# Minibinder substitutions against an HMA domain-containing protein

The target was an HMA domain-containing protein from Bacillota bacterium.

Target sequence: MRAPGASCDTGHAITAADPRCGFTTRGVVRMKRQMFLFRDLTCPTCAAKLEASVRKMEGVRSASVSFATGALTVEYDEAVVSPEQIAQVVRALNLSVASVIDRPQG

Starting binder sequence: SRNRKLRETLRRILEDFREFKKENPENAEVDEIAQSIAMALDFADDDEDLLRFARHLYRIFARKARRARGKAKKLYKRVKDRLKEALERL

Structure prediction before any mutation:
């Protein structure tokens, strides 16, 4: 049985207290920062492709690849893009992620 | 605490790279490594994240120590050994 007031208008202000419509917290943009550690980032061209591809994703504010340590640092709006979508880009470039480090949000 | 000791080890390693940079200002790789370590120290908030990063760096620096020559080889060996010691005490 569906609740009649469960529908949510996209694009409306997010001050509603209804948990069924709570896609974002009130008045706070949730930027998430992650570091991906790669098993096999051995190609400088691959590193540049990864950085460019992630930077082009909607919702990604910054992306930086360290070739010397095999790491990708990304800052993104989790309301727009998901970690799974970022991981798909990584896999499309045939890169293997060994670990992901999350930064706590203040 | 385990988190505190691992952070201290990573901070010492960061200082090792900064000291090496002062004597070897043309080595751009050292700057990139130092920045990556500093970012991980800022990013990681629990023991598991720091452990994953430390294990990752151990693998990286074991390889670099085998392949490097001269002063850089000594640096990478020292870093590898610091990481190994820290990881074995956990």
């Amino acid at each position: 049985m569906r609740a009649p007031g469960a529908s949510c208008d996209t694009g409306h202000a997010i001050t509603a207290a209804d948990p069924r419509c709570g896609f974002t917290t009130r008045g706070v943009v949730r930027m998430k920062r992650q570091m991906f550690l790669f098993r096999d980032l051995t190609c400088p061209t691959c590193a540049a492709k990864l950085e460019a591809s992630v930077r082009k994703m909607e919702g990604v504010r910054s992306a930086s690849v360290s070739f010397a340590t095999g790491a990708l640092t990304v800052e993104y709006d989790e309301a727009v893009v998901s970690p799974e979508q970022i991981a798909q880009v990584v896999r499309a470039l045939n890169l293997s992620v060994a670990s992901v480090i999350d930064r706590p949000q203040g | 605490s385990r988190n505190r000791k691992l952070r201290e080890t990573l901070r010492r390693i960061l200082e090792d790279f900064r000291e090496f940079k002062k004597e070897n200002p043309e080595n751009a790789e050292v700057d990139e490594i130092a920045q990556s370590i500093a970012m991980a120290l800022d990013f990681a908030d629990d023991d598991e994240d720091l452990l994953r990063f430390a294990r990752h760096l151990y693998r990286i620096f074991a390889r670099k120590a085998r392949r490097a020559r001269g002063k850089a080889k000594k640096l990478y060996k020292r870093v590898k050994d610091r990481l190994k010691e820290a990881l074995e005490r956990l």

All structures and binding outcomes here came from prediction, and none was measured.

1. With leucine in place of binder Glu32, predicted engagement of the target fell below that of the starting design, which served as the reference. The glutamate, on helix 2, had hydrogen-bonded to target Ser66 and the backbone of target Phe67 and Ala68. Leucine only grazed this site, and binder Ala40 lost contact with target Met35. Removing those hydrogen bonds was the likely cost, and the substitution was dropped.

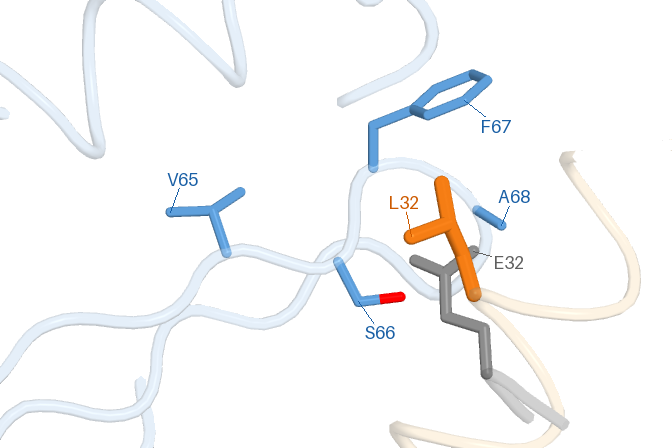
Leucine in place of Glu32 near target Ser66, Phe67 and Ala68, with the old side chain gray, the new one orange and target residues blue. Each close-up shows one of several predicted models, with close polar atoms joined by dashes; a bond that most other predictions lack is treated as absent in the text.

2. Asparagine in place of Asp42, tyrosine in place of Phe43 and glutamate in place of both Ala44 and Asp49 gave a variant predicted to bind far worse than the reference. Phe43, at the end of helix 2, had rested against target Arg33, Gln34, Met35, Thr73 and Arg103, and Asp49, on helix 3, against target Ile101. The variant could not be placed reliably on the target, so its contacts offered no explanation.

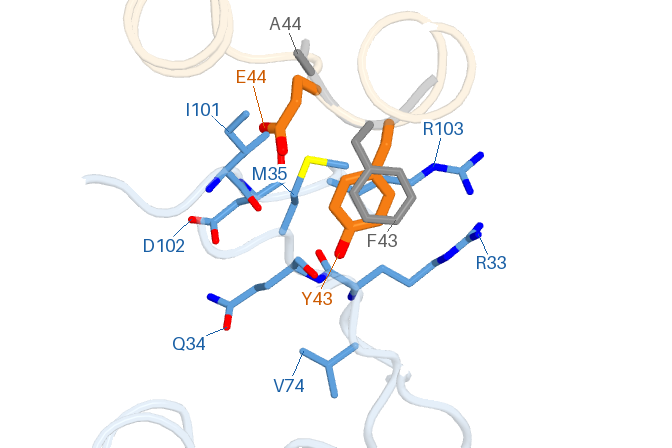
Tyrosine in place of Phe43 and glutamate in place of Ala44, overlaid on the reference pose near target Arg33, Met35, Ile101 and Arg103.

3. The variant with valine in place of Ala40 was expected to bind about as well as the reference. Both side chains reached from helix 2 to target Met35, suggesting room for a slightly larger nonpolar group but little to gain from it. Alanine was kept.

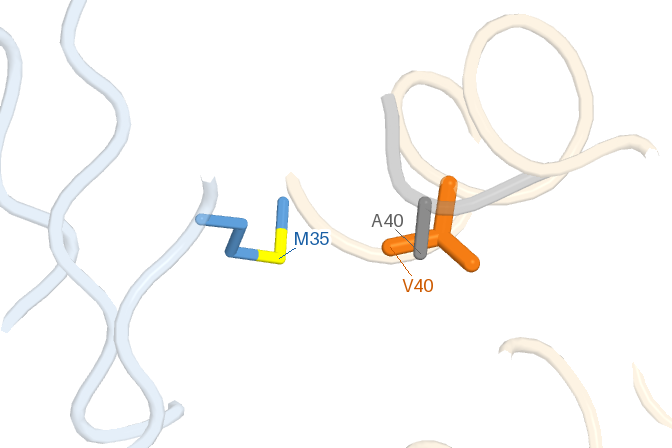
Valine in place of Ala40 beside target Met35.

4. With arginine in place of Glu32, glutamate in place of Asp49 and tyrosine in place of Phe53, computed affinity was lower than that of the reference. Arg32 gave up the bonds to target Ser66, Phe67 and Ala68, instead forming a salt bridge with target Glu51 and hydrogen bonds to target Ser64 and the Val65 backbone. Both helix 3 substitutions preserved their contacts, which made position 32 the likeliest cause.

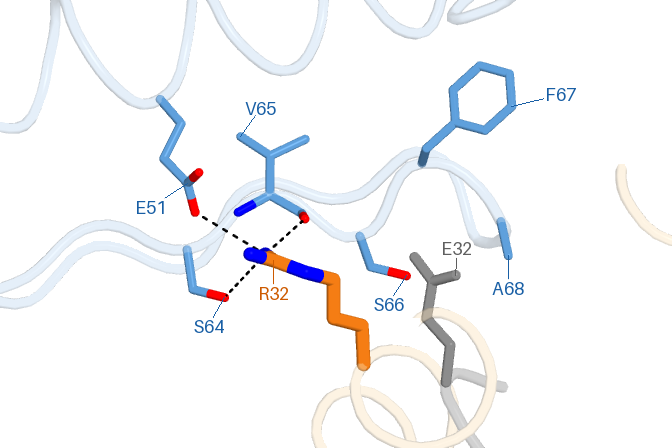
Arginine in place of Glu32, with target Glu51 and Ser64 through Ala68.

5. Benchmarked against the reference, a variant with valine in place of Ile33, asparagine in place of both Ala40 and Asp45, and tyrosine in place of His56 ranked far lower for predicted binding. Ile33 had touched target Ala68 and Thr69, while His56, on helix 3, had lain against target Leu37 and hydrogen-bonded to the target Thr69 backbone. No dependable complex emerged to show what had become of these contacts.

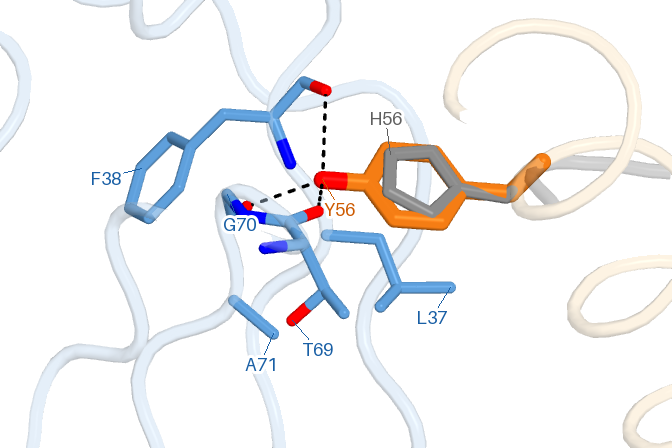
Tyrosine in place of His56 near target Leu37, Thr69 and Gly70.

6. The predicted outcome of leucine in place of Ile33 was a loss of engagement. Leucine still met target Ala68 but no longer Thr69, and binder Leu57 also lost contact with that threonine. Since the two side chains were alike in size and hydrophobicity, shape appeared to matter beside this target loop.

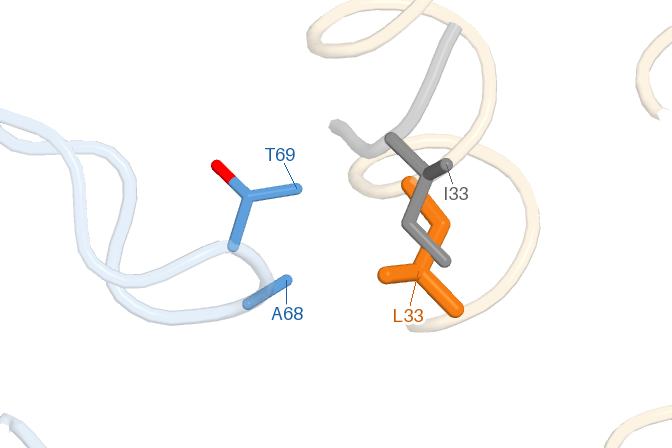
Leucine in place of Ile33 beside target Ala68 and Thr69.

7. According to the prediction, the variant with aspartate in place of Glu29, threonine in place of Ile33 and alanine in place of Phe43 bound worse than the reference. Position 29 stayed peripheral, Thr33 only skimmed target Ala68 and Thr69, and Ala43 reduced a broad contact with the target strands to a faint one with Arg33. Binder Glu32 also lost its bond to the target Ala68 backbone. Thinner packing at both ends of helix 2 plausibly explained the decline.

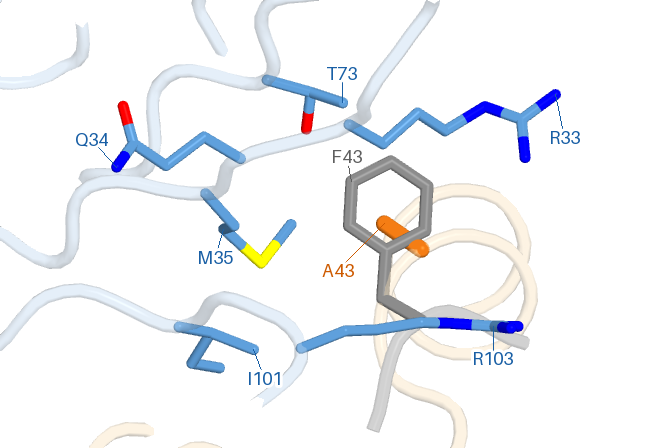
Alanine in place of Phe43 near target Arg33, Gln34, Met35, Thr73 and Arg103.

8. A variant with proline in place of Glu32, glutamate in place of Asp45, leucine in place of Asp49 and tryptophan in place of Phe53 was expected to bind far worse than the reference. Its position on the target was uncertain. Proline lacked the glutamate's hydrogen-bonding group and may have distorted helix 2, while tryptophan may have crowded the site Phe53 had occupied against target Met35, Leu37 and Ile101.

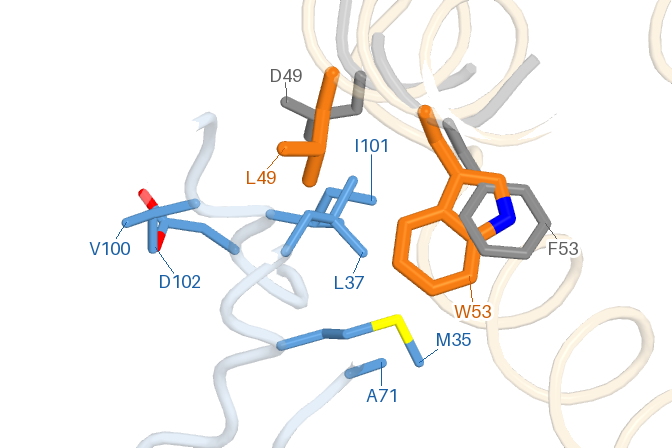
Tryptophan in place of Phe53 and leucine in place of Asp49, overlaid on the reference pose near target Met35, Leu37 and Ile101.

9. With isoleucine in place of each of Glu32, Ala40 and Asp45, modelled affinity was lower than that of the reference. Ile40 stayed against target Met35, Ile45 reached target Arg103, and binder Ser36 gained a hydrogen bond to target Ser66. However, position 32 again lost its bonds to target Ser66, Phe67 and Ala68, and binder Phe53 parted from target Met35. These losses apparently outweighed the gains.

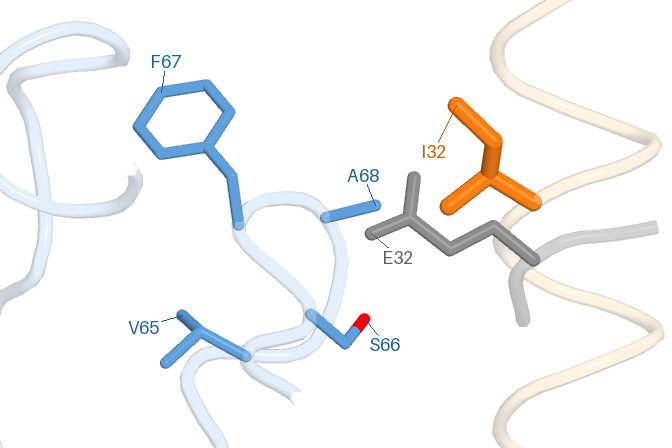
Isoleucine in place of Glu32 near target Ser66, Phe67 and Ala68.

10. Tryptophan in place of Phe43, phenylalanine in place of Ala44 and leucine in place of His56 together ranked far below the reference for predicted binding. The modelled complex was too uncertain to interpret. Two large adjacent rings may have been hard to fit near target Met35 and Ile101, and leucine could not reproduce the histidine's hydrogen bond to the target Thr69 backbone.

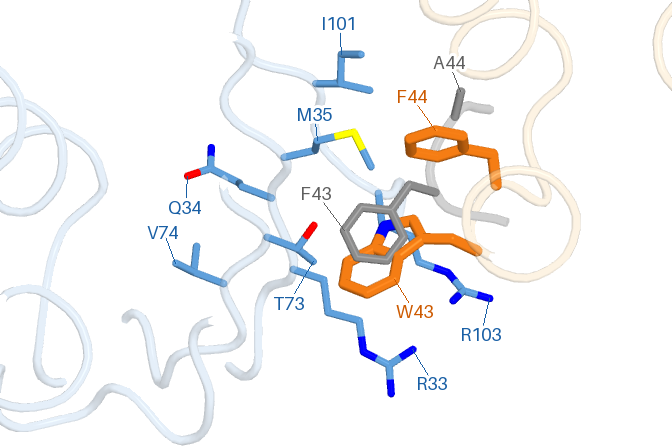
Tryptophan in place of Phe43 and phenylalanine in place of Ala44 near target Arg33, Met35 and Ile101.

11. The predicted outcome of methionine in place of Ile33, tyrosine in place of Arg52, asparagine in place of Phe53 and arginine in place of Lys64 was a large loss of engagement. Arg52 and Lys64 had hardly met the target, whereas Ile33 and Phe53 had packed against it. A small polar residue facing target Met35, Leu37 and Ile101 was one plausible cause, but there was no trustworthy pose to check.

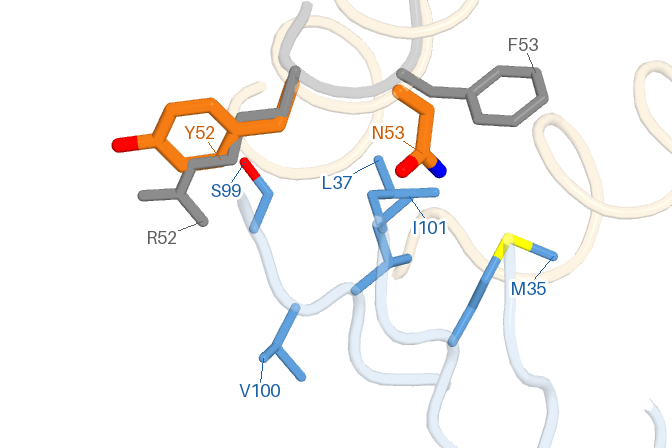
Tyrosine in place of Arg52 and asparagine in place of Phe53, overlaid on the reference pose near target Met35, Leu37, Ser99 and Ile101.

12. Aspartate in place of Phe43, tyrosine in place of Asp45, proline in place of Asp49 and methionine in place of His56 gave a variant predicted to bind far worse than the reference. Its binding mode was unresolved. A charge beside target Met35, a proline in helix 3 and the missing histidine hydrogen bond could each have contributed.

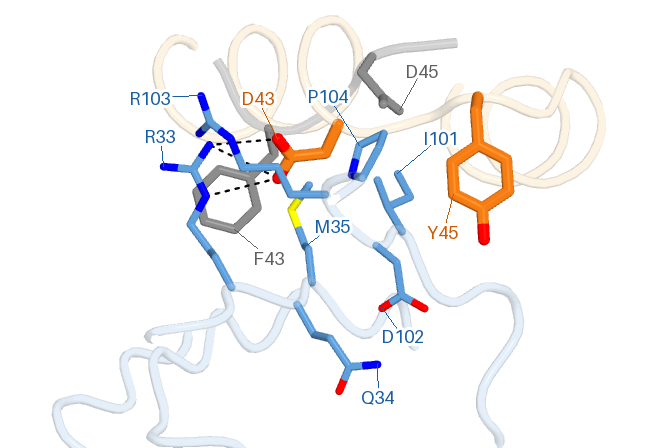
Aspartate in place of Phe43 and tyrosine in place of Asp45 near target Arg33, Met35, Asp102 and Arg103.

13. The variant with methionine in place of Phe43 was expected to bind better, and became the reference. Met43 kept the contacts with target Arg33, Gln34 and Met35 but gave up those with Thr73 and Arg103, while binder Met39 gained contact with target Met35. A flexible nonpolar chain may have fitted these strands more comfortably than the rigid ring, despite touching less of them.

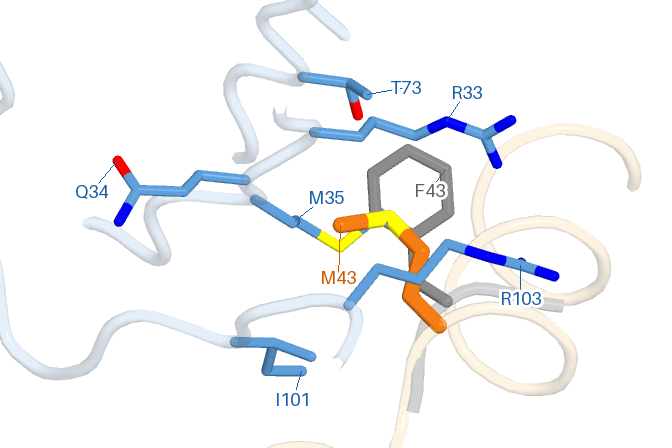
Methionine in place of Phe43 near target Arg33, Gln34, Met35, Thr73 and Arg103.

14. With asparagine in place of Ser36, lysine in place of Arg52 and tyrosine in place of Phe53, computed affinity was higher than that of the Met43 reference. Asn36, on helix 2, kept the hydrogen bond to target Thr69, and its longer side chain also reached target Met35 and Ser66. Lys52 stayed against target Ser99 and added a hydrogen bond to the target Val100 backbone, while binder Asp49 gained one to the target Asp102 backbone. Tyr53 packed as phenylalanine had. The additions seemed to outweigh the contacts lost between binder Met39 and target Met35 and between binder Leu57 and target Thr69. All three substitutions were carried forward, their separate contributions unknown.

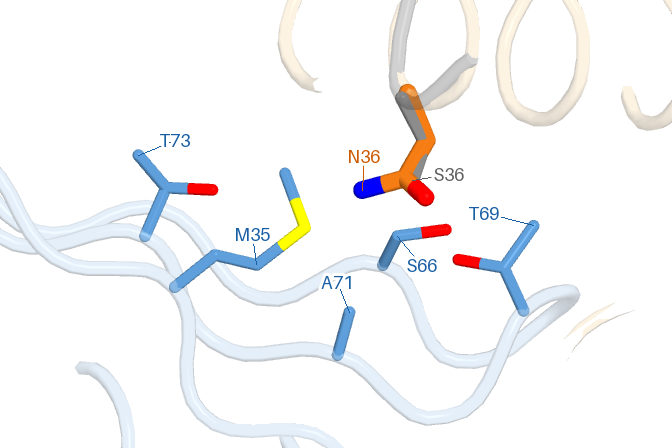
Asparagine in place of Ser36 near target Met35, Ser66 and Thr69.

15. Set against the updated reference, a variant with aspartate in place of Glu32, isoleucine in place of Ala34, glutamate in place of Met39 and glutamine in place of Asp45 ranked higher for predicted binding. The shorter Asp32 preserved the bonds to target Ser66, Phe67 and Ala68. Glu39 added a hydrogen bond to target Thr73 and contact with target Met35. Position 34 still had no lasting target contact, and position 45, in the loop, stayed against target Pro104. Binder Leu57 regained target Thr69, while binder Ile33 lost it and binder Glu29 lost target Ala68. Glu39 offered a plausible explanation but was not tested alone, and all four substitutions entered the reference.

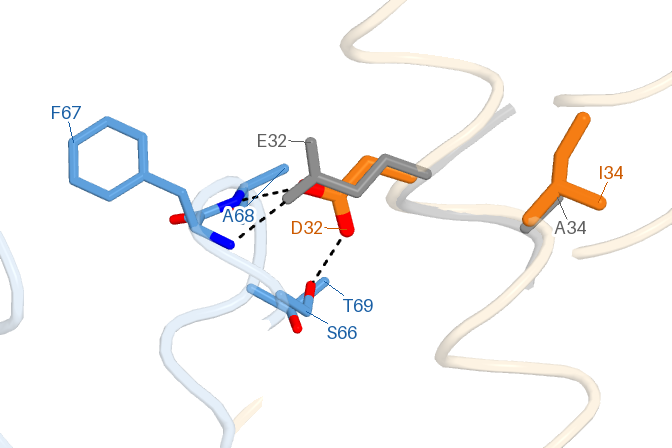
Aspartate in place of Glu32 and isoleucine in place of Ala34, with target Ser66 through Thr69.

16. For glutamine in place of Ile33, arginine in place of Glu39, valine in place of Ala40 and tyrosine in place of Asp42, the computed outcome was a large loss of engagement. Positions 39 and 40 kept their partners and Gln33 added target Thr69, so packing explained little. Tyr42 traded a salt bridge with target Arg33 for contact with target Arg103, and binder Lys64 lost its hydrogen bond to the target Ala68 backbone. Making helix 2 more positive near these target arginines may have been unfavorable.

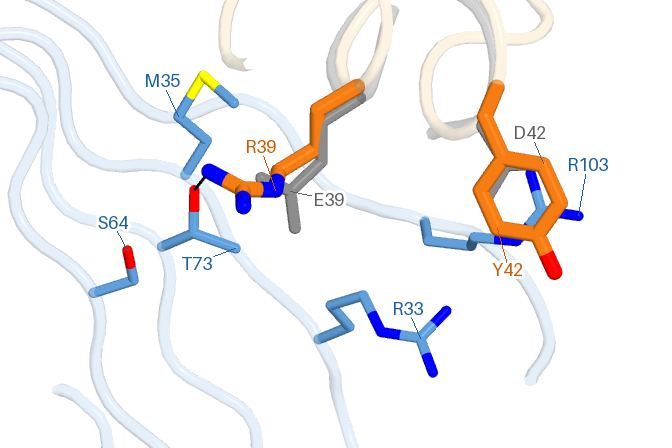
Arginine in place of Glu39 and tyrosine in place of Asp42 near target Arg33, Met35, Thr73 and Arg103.

17. According to the prediction, the variant with tryptophan in place of Ile60 bound about as well as the reference. Isoleucine, on helix 3, had touched only target Thr69. Tryptophan also covered target Phe38 through Leu41 and Gly70, and hydrogen-bonded to the target Ala68 backbone. The contacts did not explain why this wider footprint brought no benefit, and isoleucine stayed.

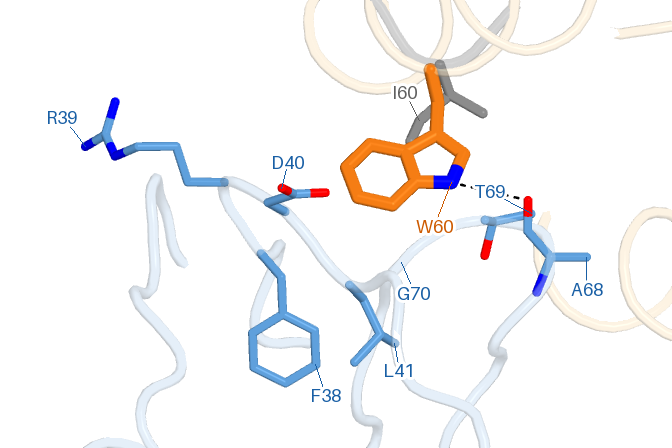
Tryptophan in place of Ile60, with target Phe38 through Leu41 and Ala68 through Gly70.

18. A variant with valine in place of Ile33, aspartate in place of Glu39, glutamine in place of Leu57 and alanine in place of Arg63 was expected to bind far worse than the reference. Asp39 left target Met35 and Thr73 for a salt bridge with target Arg33, and Ala63 removed the salt bridge to target Asp40. Val33 shifted from target Ala68 to Thr69. Gln57 gained a hydrogen bond to the target Thr69 backbone as binder His56 lost its own and bonded to the target Phe38 backbone. Binder Asp49 also lost its bond to target Asp102. With so much rearranged, no single cause stood out.

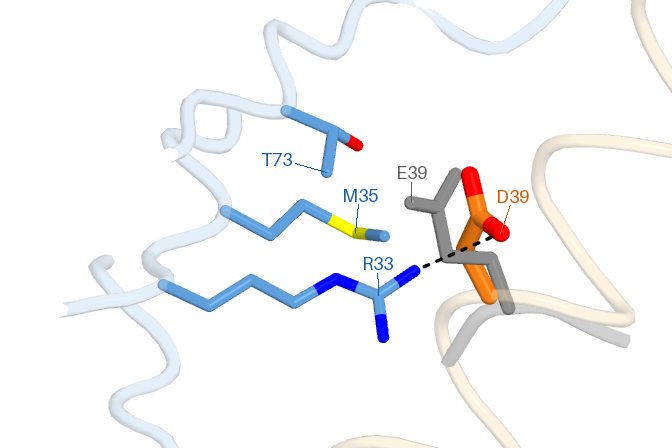
Aspartate in place of Glu39 near target Arg33, Met35 and Thr73.

The best design overall was variant 15, which had a confidently modelled interface and was predicted to bind far better than the starting binder. It carried Asp32, Ile34, Asn36, Glu39, Met43, Gln45, Lys52 and Tyr53.

Final binder sequence: SRNRKLRETLRRILEDFREFKKENPENAEVDDIIQNIAEALDMAQDDEDLLKYARHLYRIFARKARRARGKAKKLYKRVKDRLKEALERL

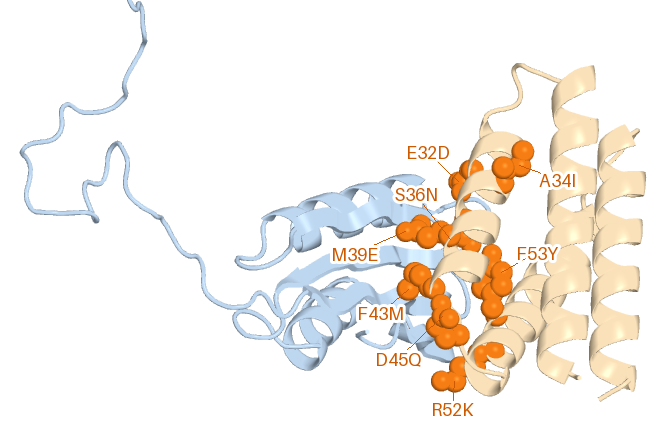
The final complex, with the target pale blue, the binder pale orange and side chains that differ from the start as orange spheres.

Against this target, the predictions favored an acidic side chain at binder position 32, hydrogen-bonded to target Ser66 and the backbone of the following loop, with isoleucine beside it at 33. Around target Met35, Leu37 and Ile101 they favored methionine at 43, a small nonpolar residue at 40 and phenylalanine or tyrosine at 53. The preferred design surrounded this packing with hydrogen bonds from Asn36, Glu39, Asp49, Lys52, His56 and Lys64, and with salt bridges from Asp42 to target Arg33 and from Arg63 to target Asp40. Only Met43 was isolated as a predicted gain.

The predictions disfavored leucine at either 32 or 33. On the weaker evidence of combined substitutions, they also disfavored the other nonacidic residues tried at 32, arginine or aspartate at 39, a very small, acidic or larger aromatic residue at 43, and removal of either salt bridge. Extra contact area alone was not enough to raise predicted affinity.